The target is a DUF6597 domain-containing transcriptional factor from Bacteroidota, possibly one domain of it: MNHQIFEPHTDLSTLVECYWTLESPKEKTPQKNTIVPDGRMKMIFHYGDLYKRYTDNGDSIVLPKSFVIGQLTRPLDVEPTGETGTFFVCFHPYGFLPFATTPIKEMENTAVPLDKLFGKAGEIISQGC
The binder is a 68-residue minibinder, and its starting sequence is: SLSPEEQRKIKYRLLLILDMVGEGLGGSEKIKKKVEKKKEEIKKKMDNMSLSEVARAVIEAADEILSN

Folding the sequences together gives this model.
Amino acid sequence: MNHQIFEPHTDLSTLVECYWTLESPKEKTPQKNTIVPDGRMKMIFHYGDLYKRYTDNGDSIVLPKSFVIGQLTRPLDVEPTGETGTFFVCFHPYGFLPFATTPIKEMENTAVPLDKLFGKAGEIISQGC
Amino acid sequence: SLSPEEQRKIKYRLLLILDMVGEGLGGSEKIKKKVEKKKEEIKKKMDNMSLSEVARAVIEAADEILSN
Repeated sequence: MNHQIFEPHTDLSTLVECYWTLESPKEKTPQKNTIVPDGRMKMIFHYGDLYKRYTDNGDSIVLPKSFVIGQLTRPLDVEPTGETGTFFVCFHPYGFLPFATTPIKEMENTAVPLDKLFGKAGEIISQGC
Repeated sequence: SLSPEEQRKIKYRLLLILDMVGEGLGGSEKIKKKVEKKKEEIKKKMDNMSLSEVARAVIEAADEILSN
């Protein structure tokens, strides 16, 4: 598992608090990772195998390849589906606003695909396309 | 709904996502050149693209940069 953190050093520092990468080999026994609430939205790009989350029923849902995670009100457990590469942009609490096309409140506790963020004019093609 | 002018502003802001990817990977000269090339390719076509199409192009470019 390789983890790196970078701080912004350009005008992007007004929007972005930090960047980080997490790369992990495929494990025989995948380990859960927990995303804790911290009041910050994150933009996430996967460049390897994806992550999944579990519903209360025990079913799994594969998370999008590229998405914004809205503000969480409780921890979110995720699990890799294979060999993962993940790039995160951690925004300051209001640093995502210039990109938002929907109310931030509606994104609470959701993983919104980047294409969908641009409203009905930017309607997203389904995951299988 | 967003006006055409608001959509154009958001299209330009979406290019900042590529700057974020480049900076977050350490900002080497090689990475900066990749980022600028992708940004210019999108800028040339951007007026003829929907907001969703620009977003997809940015996401695909980010994925290409991250995968190499």

The labels of better or worse binding used here rest on scores computed for predicted structures; nothing has been measured, neither the structures nor the outcomes.

The site on the target is a greasy surface with polar edges. Phe45, Phe87, Phe91, Phe99 and Phe118 supply aromatic rings, and Leu12, Met43 and Val89 add to the hydrophobic area. Around them lie the loop residues His9 and Thr10, the charged Lys65 and Asp115, and the exposed backbone near Pro98. The starting binder covers this surface with its first and third helices. In helix 1, Ile10 and Leu14 rest on Phe118, Met20 sits among Leu12, Tyr19, Phe91 and Phe99, Arg13 hydrogen-bonds to the backbone of Pro98, and Glu23 hydrogen-bonds to His9, Thr10 and Tyr19. In helix 3, Leu51 and Ala55 meet Phe118, Arg56 forms a salt bridge with Asp115, and Asp63 forms one with Lys65. This starting binder is the first template.

The first design carries Glu23→Leu + Leu25→Tyr. It falls far behind in the prediction, and the template is unchanged. In the template, Glu23 hydrogen-bonds to His9, Thr10 and Tyr19, while Leu25 only grazes Thr21 and Phe87. The variant is not placed with confidence, so its new contacts cannot be read. Leucine cannot form the hydrogen bonds of Glu23, which probably matters, but the pair does not separate the two mutations.

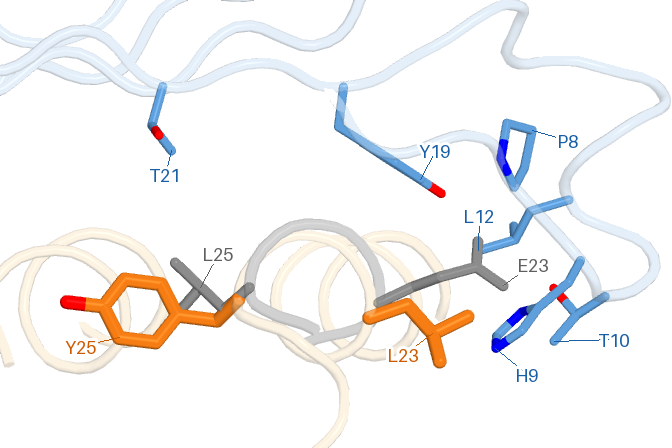
Glu23→Leu + Leu25→Tyr laid onto the earlier design's pose, with the old side chains in gray, the new ones in orange and target residues including His9, Thr10 and Tyr19 in blue. Dashes in these pictures mark polar contacts in a single prediction; only those that persist from model to model count as bonds in the text.

The next design combines Leu51→Phe + Ser52→Ala in helix 3. The calculation disfavors it, and the template stays. Leu51 sits on the target's Phe118; Phe51 leaves that ring and lies against Ala121 and Gly122 instead. Position 52 makes only slight contact before and after. A likely reason is that the larger side chain trades an aromatic partner for two small residues that offer it little surface.

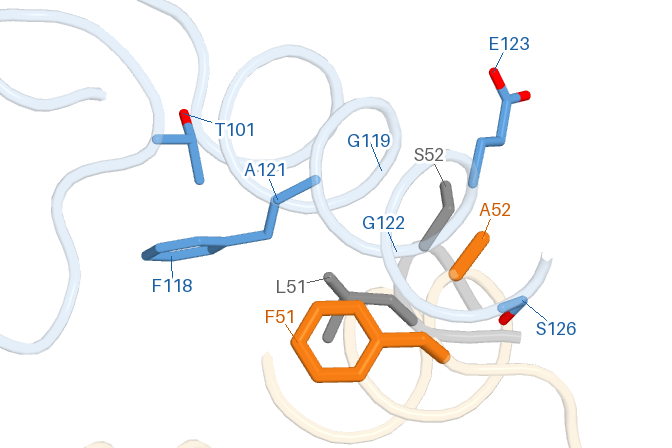
Leu51→Phe + Ser52→Ala near the target's Phe118, Ala121 and Gly122.

Gly24→Phe is a single mutation near the end of helix 1. The predicted effect is strongly negative, and the template is kept. Gly24 lightly touches the target's Phe6, Tyr19 and Phe87. With phenylalanine there, the model gives no reliable placement. The simplest inference is size: a residue with no side chain is replaced by a bulky ring where the binder already lies close to the target.

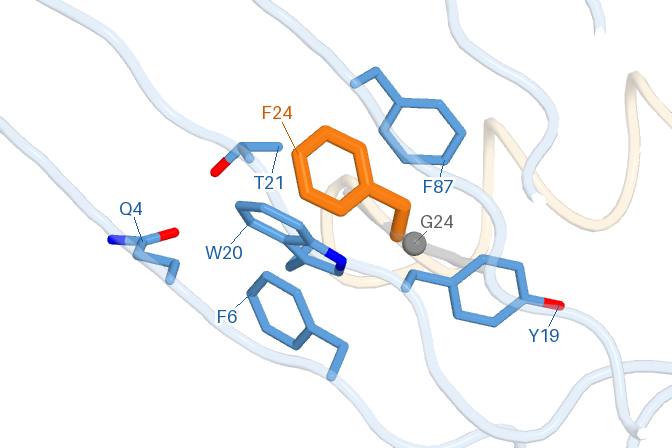
Gly24→Phe laid onto the earlier design's pose, beside the target's Phe6, Tyr19 and Phe87.

Leu14→Phe + Arg56→Tyr changes both helices. This design is predicted to bind more weakly, so neither mutation is carried forward. Phe14 keeps Phe118 and adds Phe99. Tyr56 touches Asp115 and Lys120 but loses the salt bridge that Arg56 makes with Asp115. The binder also shifts, and Arg13 gives up its hydrogen bond to the backbone of Pro98. The lost charge pairing may contribute, though the two mutations cannot be told apart.

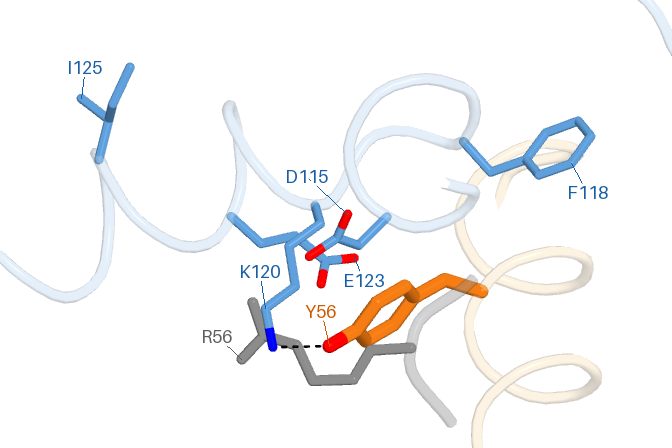
Arg56→Tyr near the target's Asp115, Phe118, Lys120 and Ile125.

Arg13→Ala tests one helix 1 position alone. It is predicted to be very harmful, and the template remains. Arg13 lies against Pro98 and Phe99 and hydrogen-bonds to the backbone of Pro98. Alanine is too short to do the same, and the pose is no longer predicted with confidence. The loss of both reach and hydrogen bonding is a plausible cause.

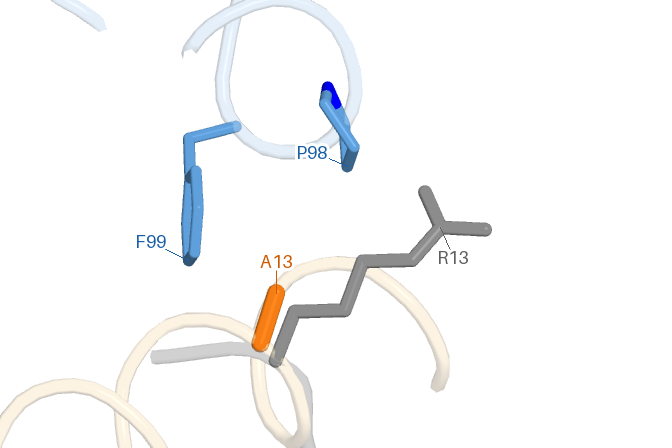
Arg13→Ala laid onto the earlier design's pose, next to the target's Pro98 and Phe99.

Ile10→Leu is another single mutation in helix 1. It comes out ahead in the prediction and enters the template. Ile10 rests on Phe118; Leu10 spreads lighter contact over Pro98, Phe99, Thr101 and Phe118. Both side chains are hydrophobic and equal in size, differing only in shape, and these contacts do not clearly explain the gain.

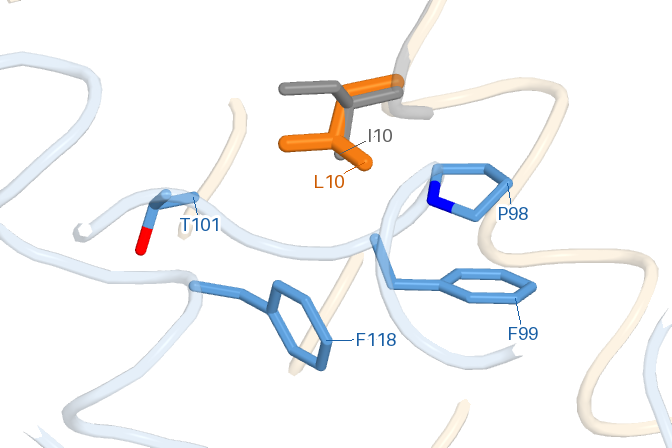
Ile10→Leu among the target's Pro98, Phe99, Thr101 and Phe118.

Ile59→Thr + Asp63→Gln alters helix 3. The design is predicted to bind more tightly than the template and replaces it, so both mutations are carried forward. Ile59 covers Leu114 and Asp115, whereas Thr59 makes only light contact with Ser66 and Leu114. Asp63 gives up its salt bridge with Lys65; Gln63 still lies against Lys65 and hydrogen-bonds to Ser66 and to the backbone of His46. Leu10 now sits firmly on Phe99 and Phe118. The new polar contacts of Gln63 may help, but the credit cannot be divided.

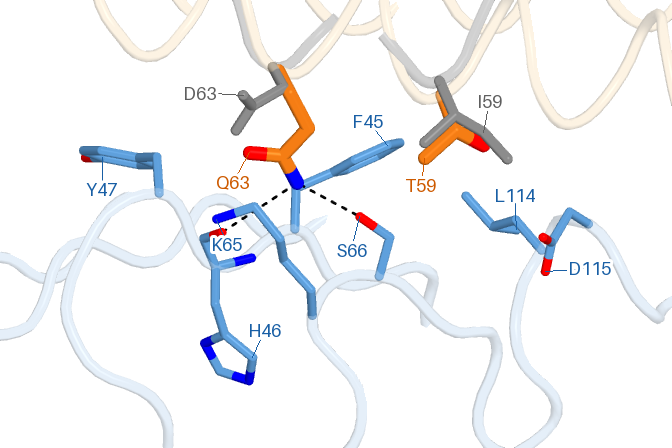
Ile59→Thr + Asp63→Gln near the target's His46, Lys65, Ser66 and Leu114.

Leu10→Met + Arg13→Tyr returns to helix 1. The predicted effect is negative, and the template holds. Met10 reaches Leu15, Pro98 and Phe99 but no longer Phe118. Tyr13 leaves Pro98 and Phe99 for Asp11, Leu12 and Leu15, with a hydrogen bond to the backbone of Asp11. The whole binder moves, and Leu14 swaps Phe118 for Phe99. Tyrosine can hydrogen-bond but lacks arginine's charge, which may be part of the reason.

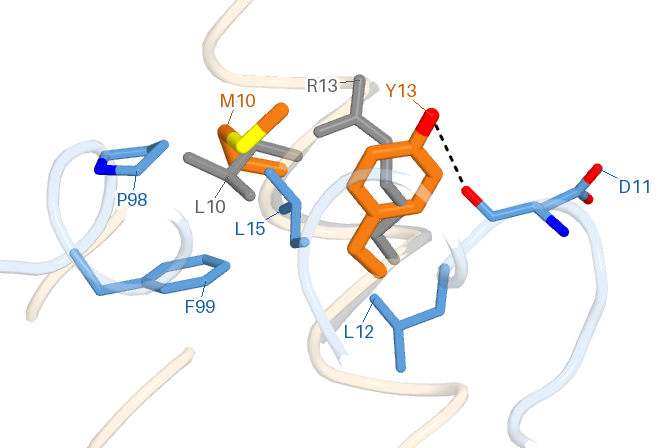
Leu10→Met + Arg13→Tyr, with the old binder laid onto the new pose, near the target's Asp11, Leu15, Pro98 and Phe99.

Arg13→Glu reverses the charge at the same position. The calculation strongly disfavors it, and the template is unchanged. Glu13 lies against Asp11 and Leu12 instead of Pro98 and Phe99, and the binder shifts so that Leu10 and Leu14 both leave Phe118. Placing a negative side chain beside the negative Asp11 is probably unfavorable.

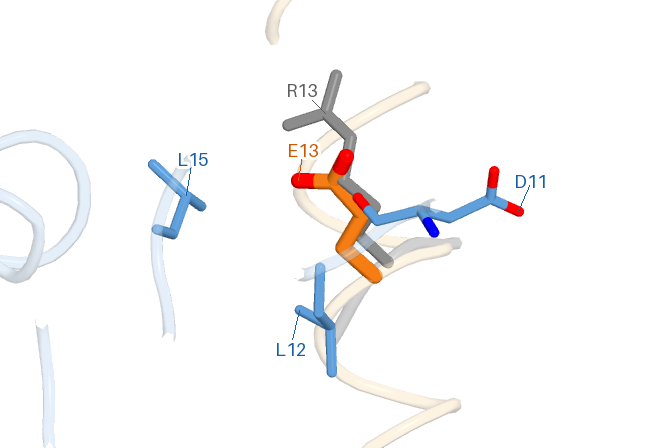
Arg13→Glu, with the old binder laid onto the new pose, near the target's Asp11, Leu12 and Leu15.

Arg13→Phe offers an aromatic ring there instead. It is predicted to be far worse than the template, which stays. Arg13's contacts with Pro98 and Phe99 have no readable replacement, because the variant lacks a dependable pose. Phenylalanine is large and could meet hydrophobic neighbors, but it cannot supply the hydrogen bond to the backbone of Pro98, so bulk alone seems insufficient.

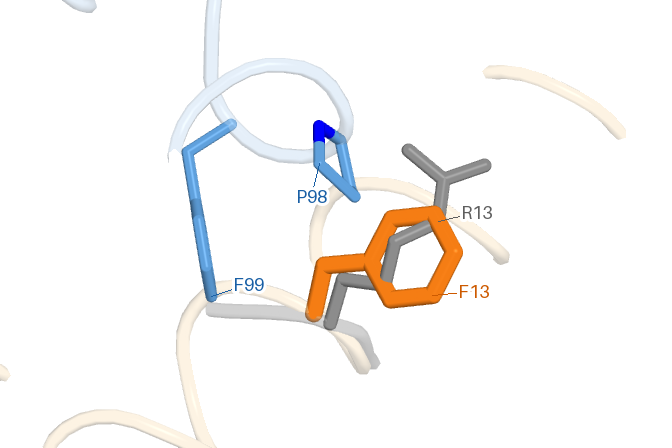
Arg13→Phe near the target's Pro98 and Phe99.

Leu14→Asn + Leu25→Pro puts a polar residue in the middle of helix 1 and a proline near its end. The design lands far behind in the prediction and is not kept. Asn14 still touches Phe118 and hydrogen-bonds to its backbone, and Pro25 gains contact with Phe87. Yet Leu10 loses both Phe99 and Phe118. Asparagine's smaller, polar side chain probably suits this greasy area poorly, although proline, which tends to disturb helices, may share the blame.

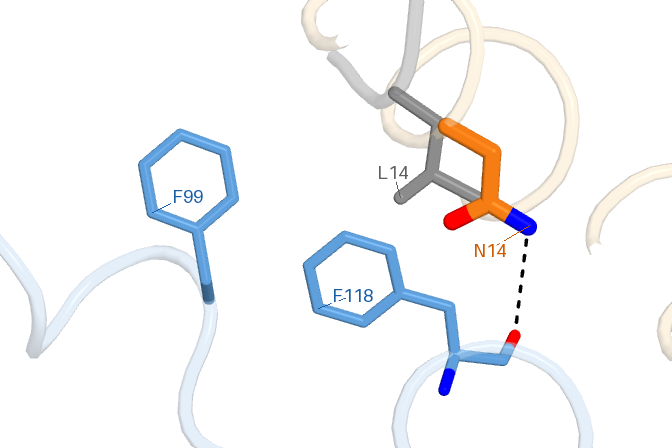
Leu14→Asn beside the target's Phe99 and Phe118.

Ala55→Arg enlarges a small residue in helix 3. It is predicted to be harmful, and the template is retained. Ala55 sits on Phe118; Arg55 touches Leu117 instead. Leu10 and Leu14 also lose Phe118, and Ile17 loses Phe45. A long, charged side chain probably does not fit where a small one allows close approach.

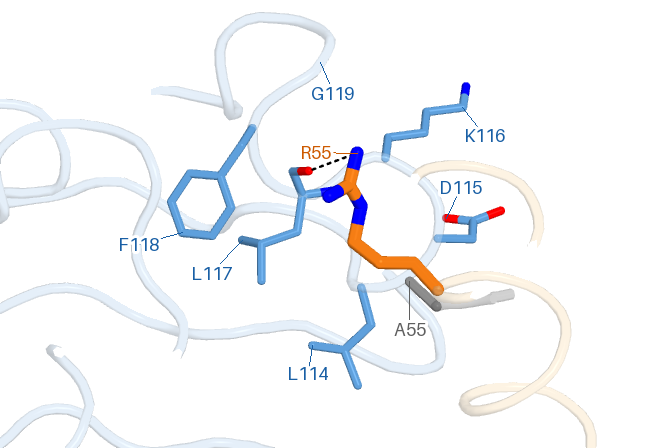
Ala55→Arg near the target's Leu117 and Phe118.

Leu10→Val + Gln63→Asp shortens one side chain and restores the starting residue at position 63. This design comes out behind in the prediction, so the template keeps Leu10 and Gln63. Val10 holds Phe118 but loses Phe99. Asp63 regains the salt bridge with Lys65 but loses the hydrogen bonds to Ser66 and the backbone of His46. Smaller size at position 10 and fewer polar partners at 63 could each contribute.

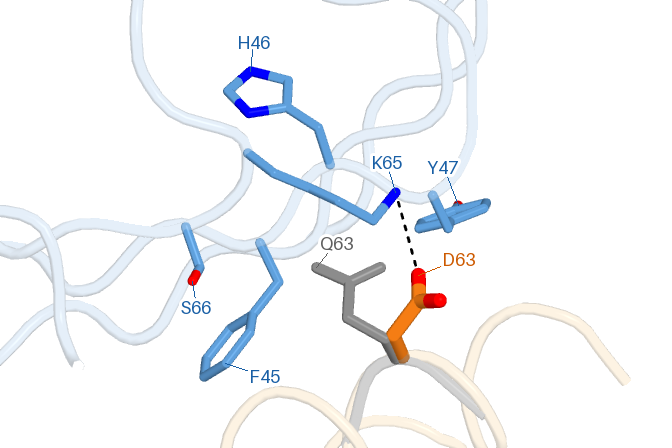
Gln63→Asp near the target's His46, Lys65 and Ser66.

Arg13→Gln + Leu25→Met tries a neutral, polar side chain at position 13. The pair is predicted to bind more weakly, and the template stands. Gln13 hydrogen-bonds to the backbone of Asp11 and touches Leu12 and Leu15, abandoning Pro98 and Phe99. Met25 gains Tyr47, but the binder shifts and Leu10 and Leu14 leave Phe118. Glutamine is shorter than arginine and uncharged, which may explain why it does not hold the same place.

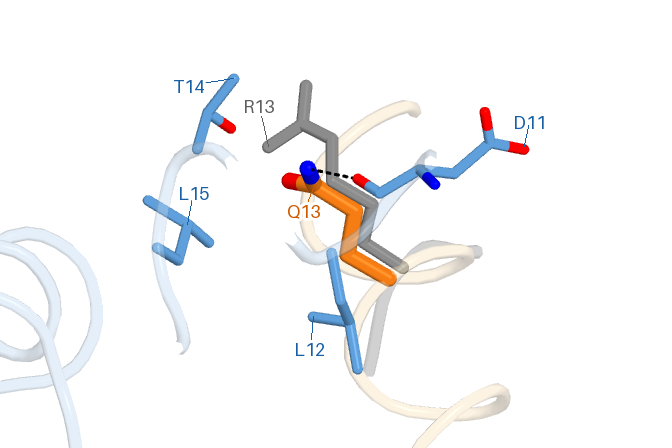
Arg13→Gln, with the old binder laid onto the new pose, near the target's Asp11, Leu12 and Leu15.

Leu14→Trp + Leu51→Glu changes two residues that both sit on Phe118. The calculation favors this design over the template, and both mutations are carried forward. Trp14 covers Phe99, Leu114, Leu117 and Phe118, and hydrogen-bonds to the backbone of Phe99. Glu51 stays against Phe118. The broad aromatic surface of tryptophan is a reasonable explanation, but the effect of Glu51 is not isolated.

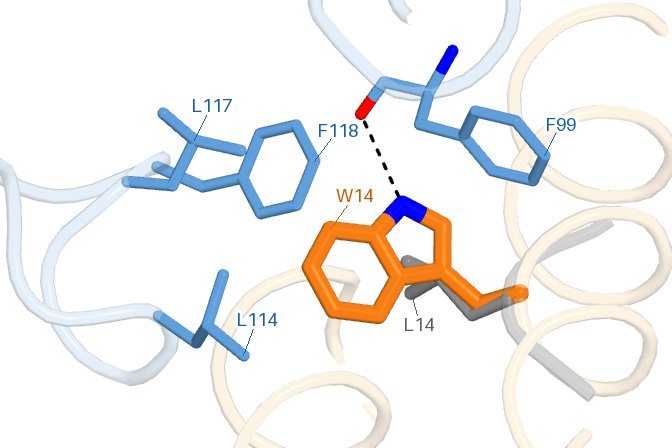
Leu14→Trp among the target's Phe99, Leu114, Leu117 and Phe118.

Leu10→Ile + Glu23→Leu restores the starting residue at position 10 and removes the acid at 23. The predicted effect is severely negative, and the template is kept. Leu10 rests on Phe99 and Phe118, and Glu23 hydrogen-bonds to His9, Thr10 and Tyr19. The variant has no trustworthy pose to compare. Loss of Glu23's hydrogen bonding is the likelier cause, since Ile10 is tolerated in the starting binder.

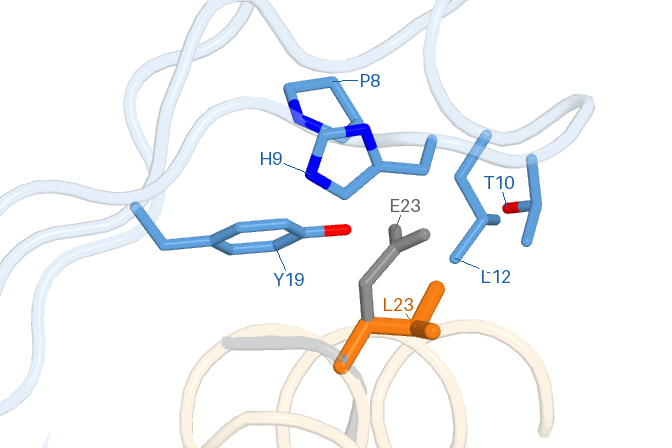
Glu23→Leu laid onto the earlier design's pose, near the target's Pro8, His9, Thr10 and Tyr19.

The best design overall therefore carries Ile10→Leu, Leu14→Trp, Leu51→Glu, Ile59→Thr and Asp63→Gln, and is predicted to bind far more tightly than the starting binder: SLSPEEQRKLKYRWLLILDMVGEGLGGSEKIKKKVEKKKEEIKKKMDNMSESEVARAVTEAAQEILSN

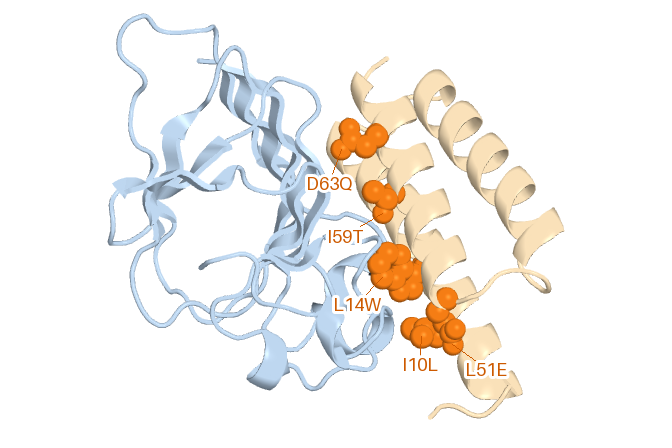
The whole final complex, with the target in pale blue, the binder in pale orange and the side chains that differ from the start as orange spheres.

For this target, the predictions favor a binder that covers the Phe99 and Phe118 area with hydrophobic side chains and meets the surrounding loops with well-placed polar ones. Position 13 is the clearest case: arginine is preferred over alanine, glutamate and phenylalanine, each tried alone, and the pairs containing tyrosine or glutamine also fall behind. Position 23 appears to need a hydrogen-bonding acid for His9, Thr10 and Tyr19, since both pairs that put leucine there fare very badly. Position 10 favors leucine over isoleucine in the single comparison; methionine and valine appear only in weaker pairs.

At position 14, a large aromatic side chain looks promising as tryptophan, but phenylalanine and asparagine fail in pairs, so the preference remains tentative. At position 63, glutamine is in the favored pair and aspartate in a disfavored one, which hints that hydrogen bonding around His46 and Ser66 is worth more than the salt bridge with Lys65. Glutamate at 51 and threonine at 59 are compatible with the best design, without proof that either helps. What to avoid is bulk at Gly24 and Ala55, where phenylalanine and arginine respectively are predicted to be harmful on their own, and any change that pulls Arg13 away from Pro98 and Phe99.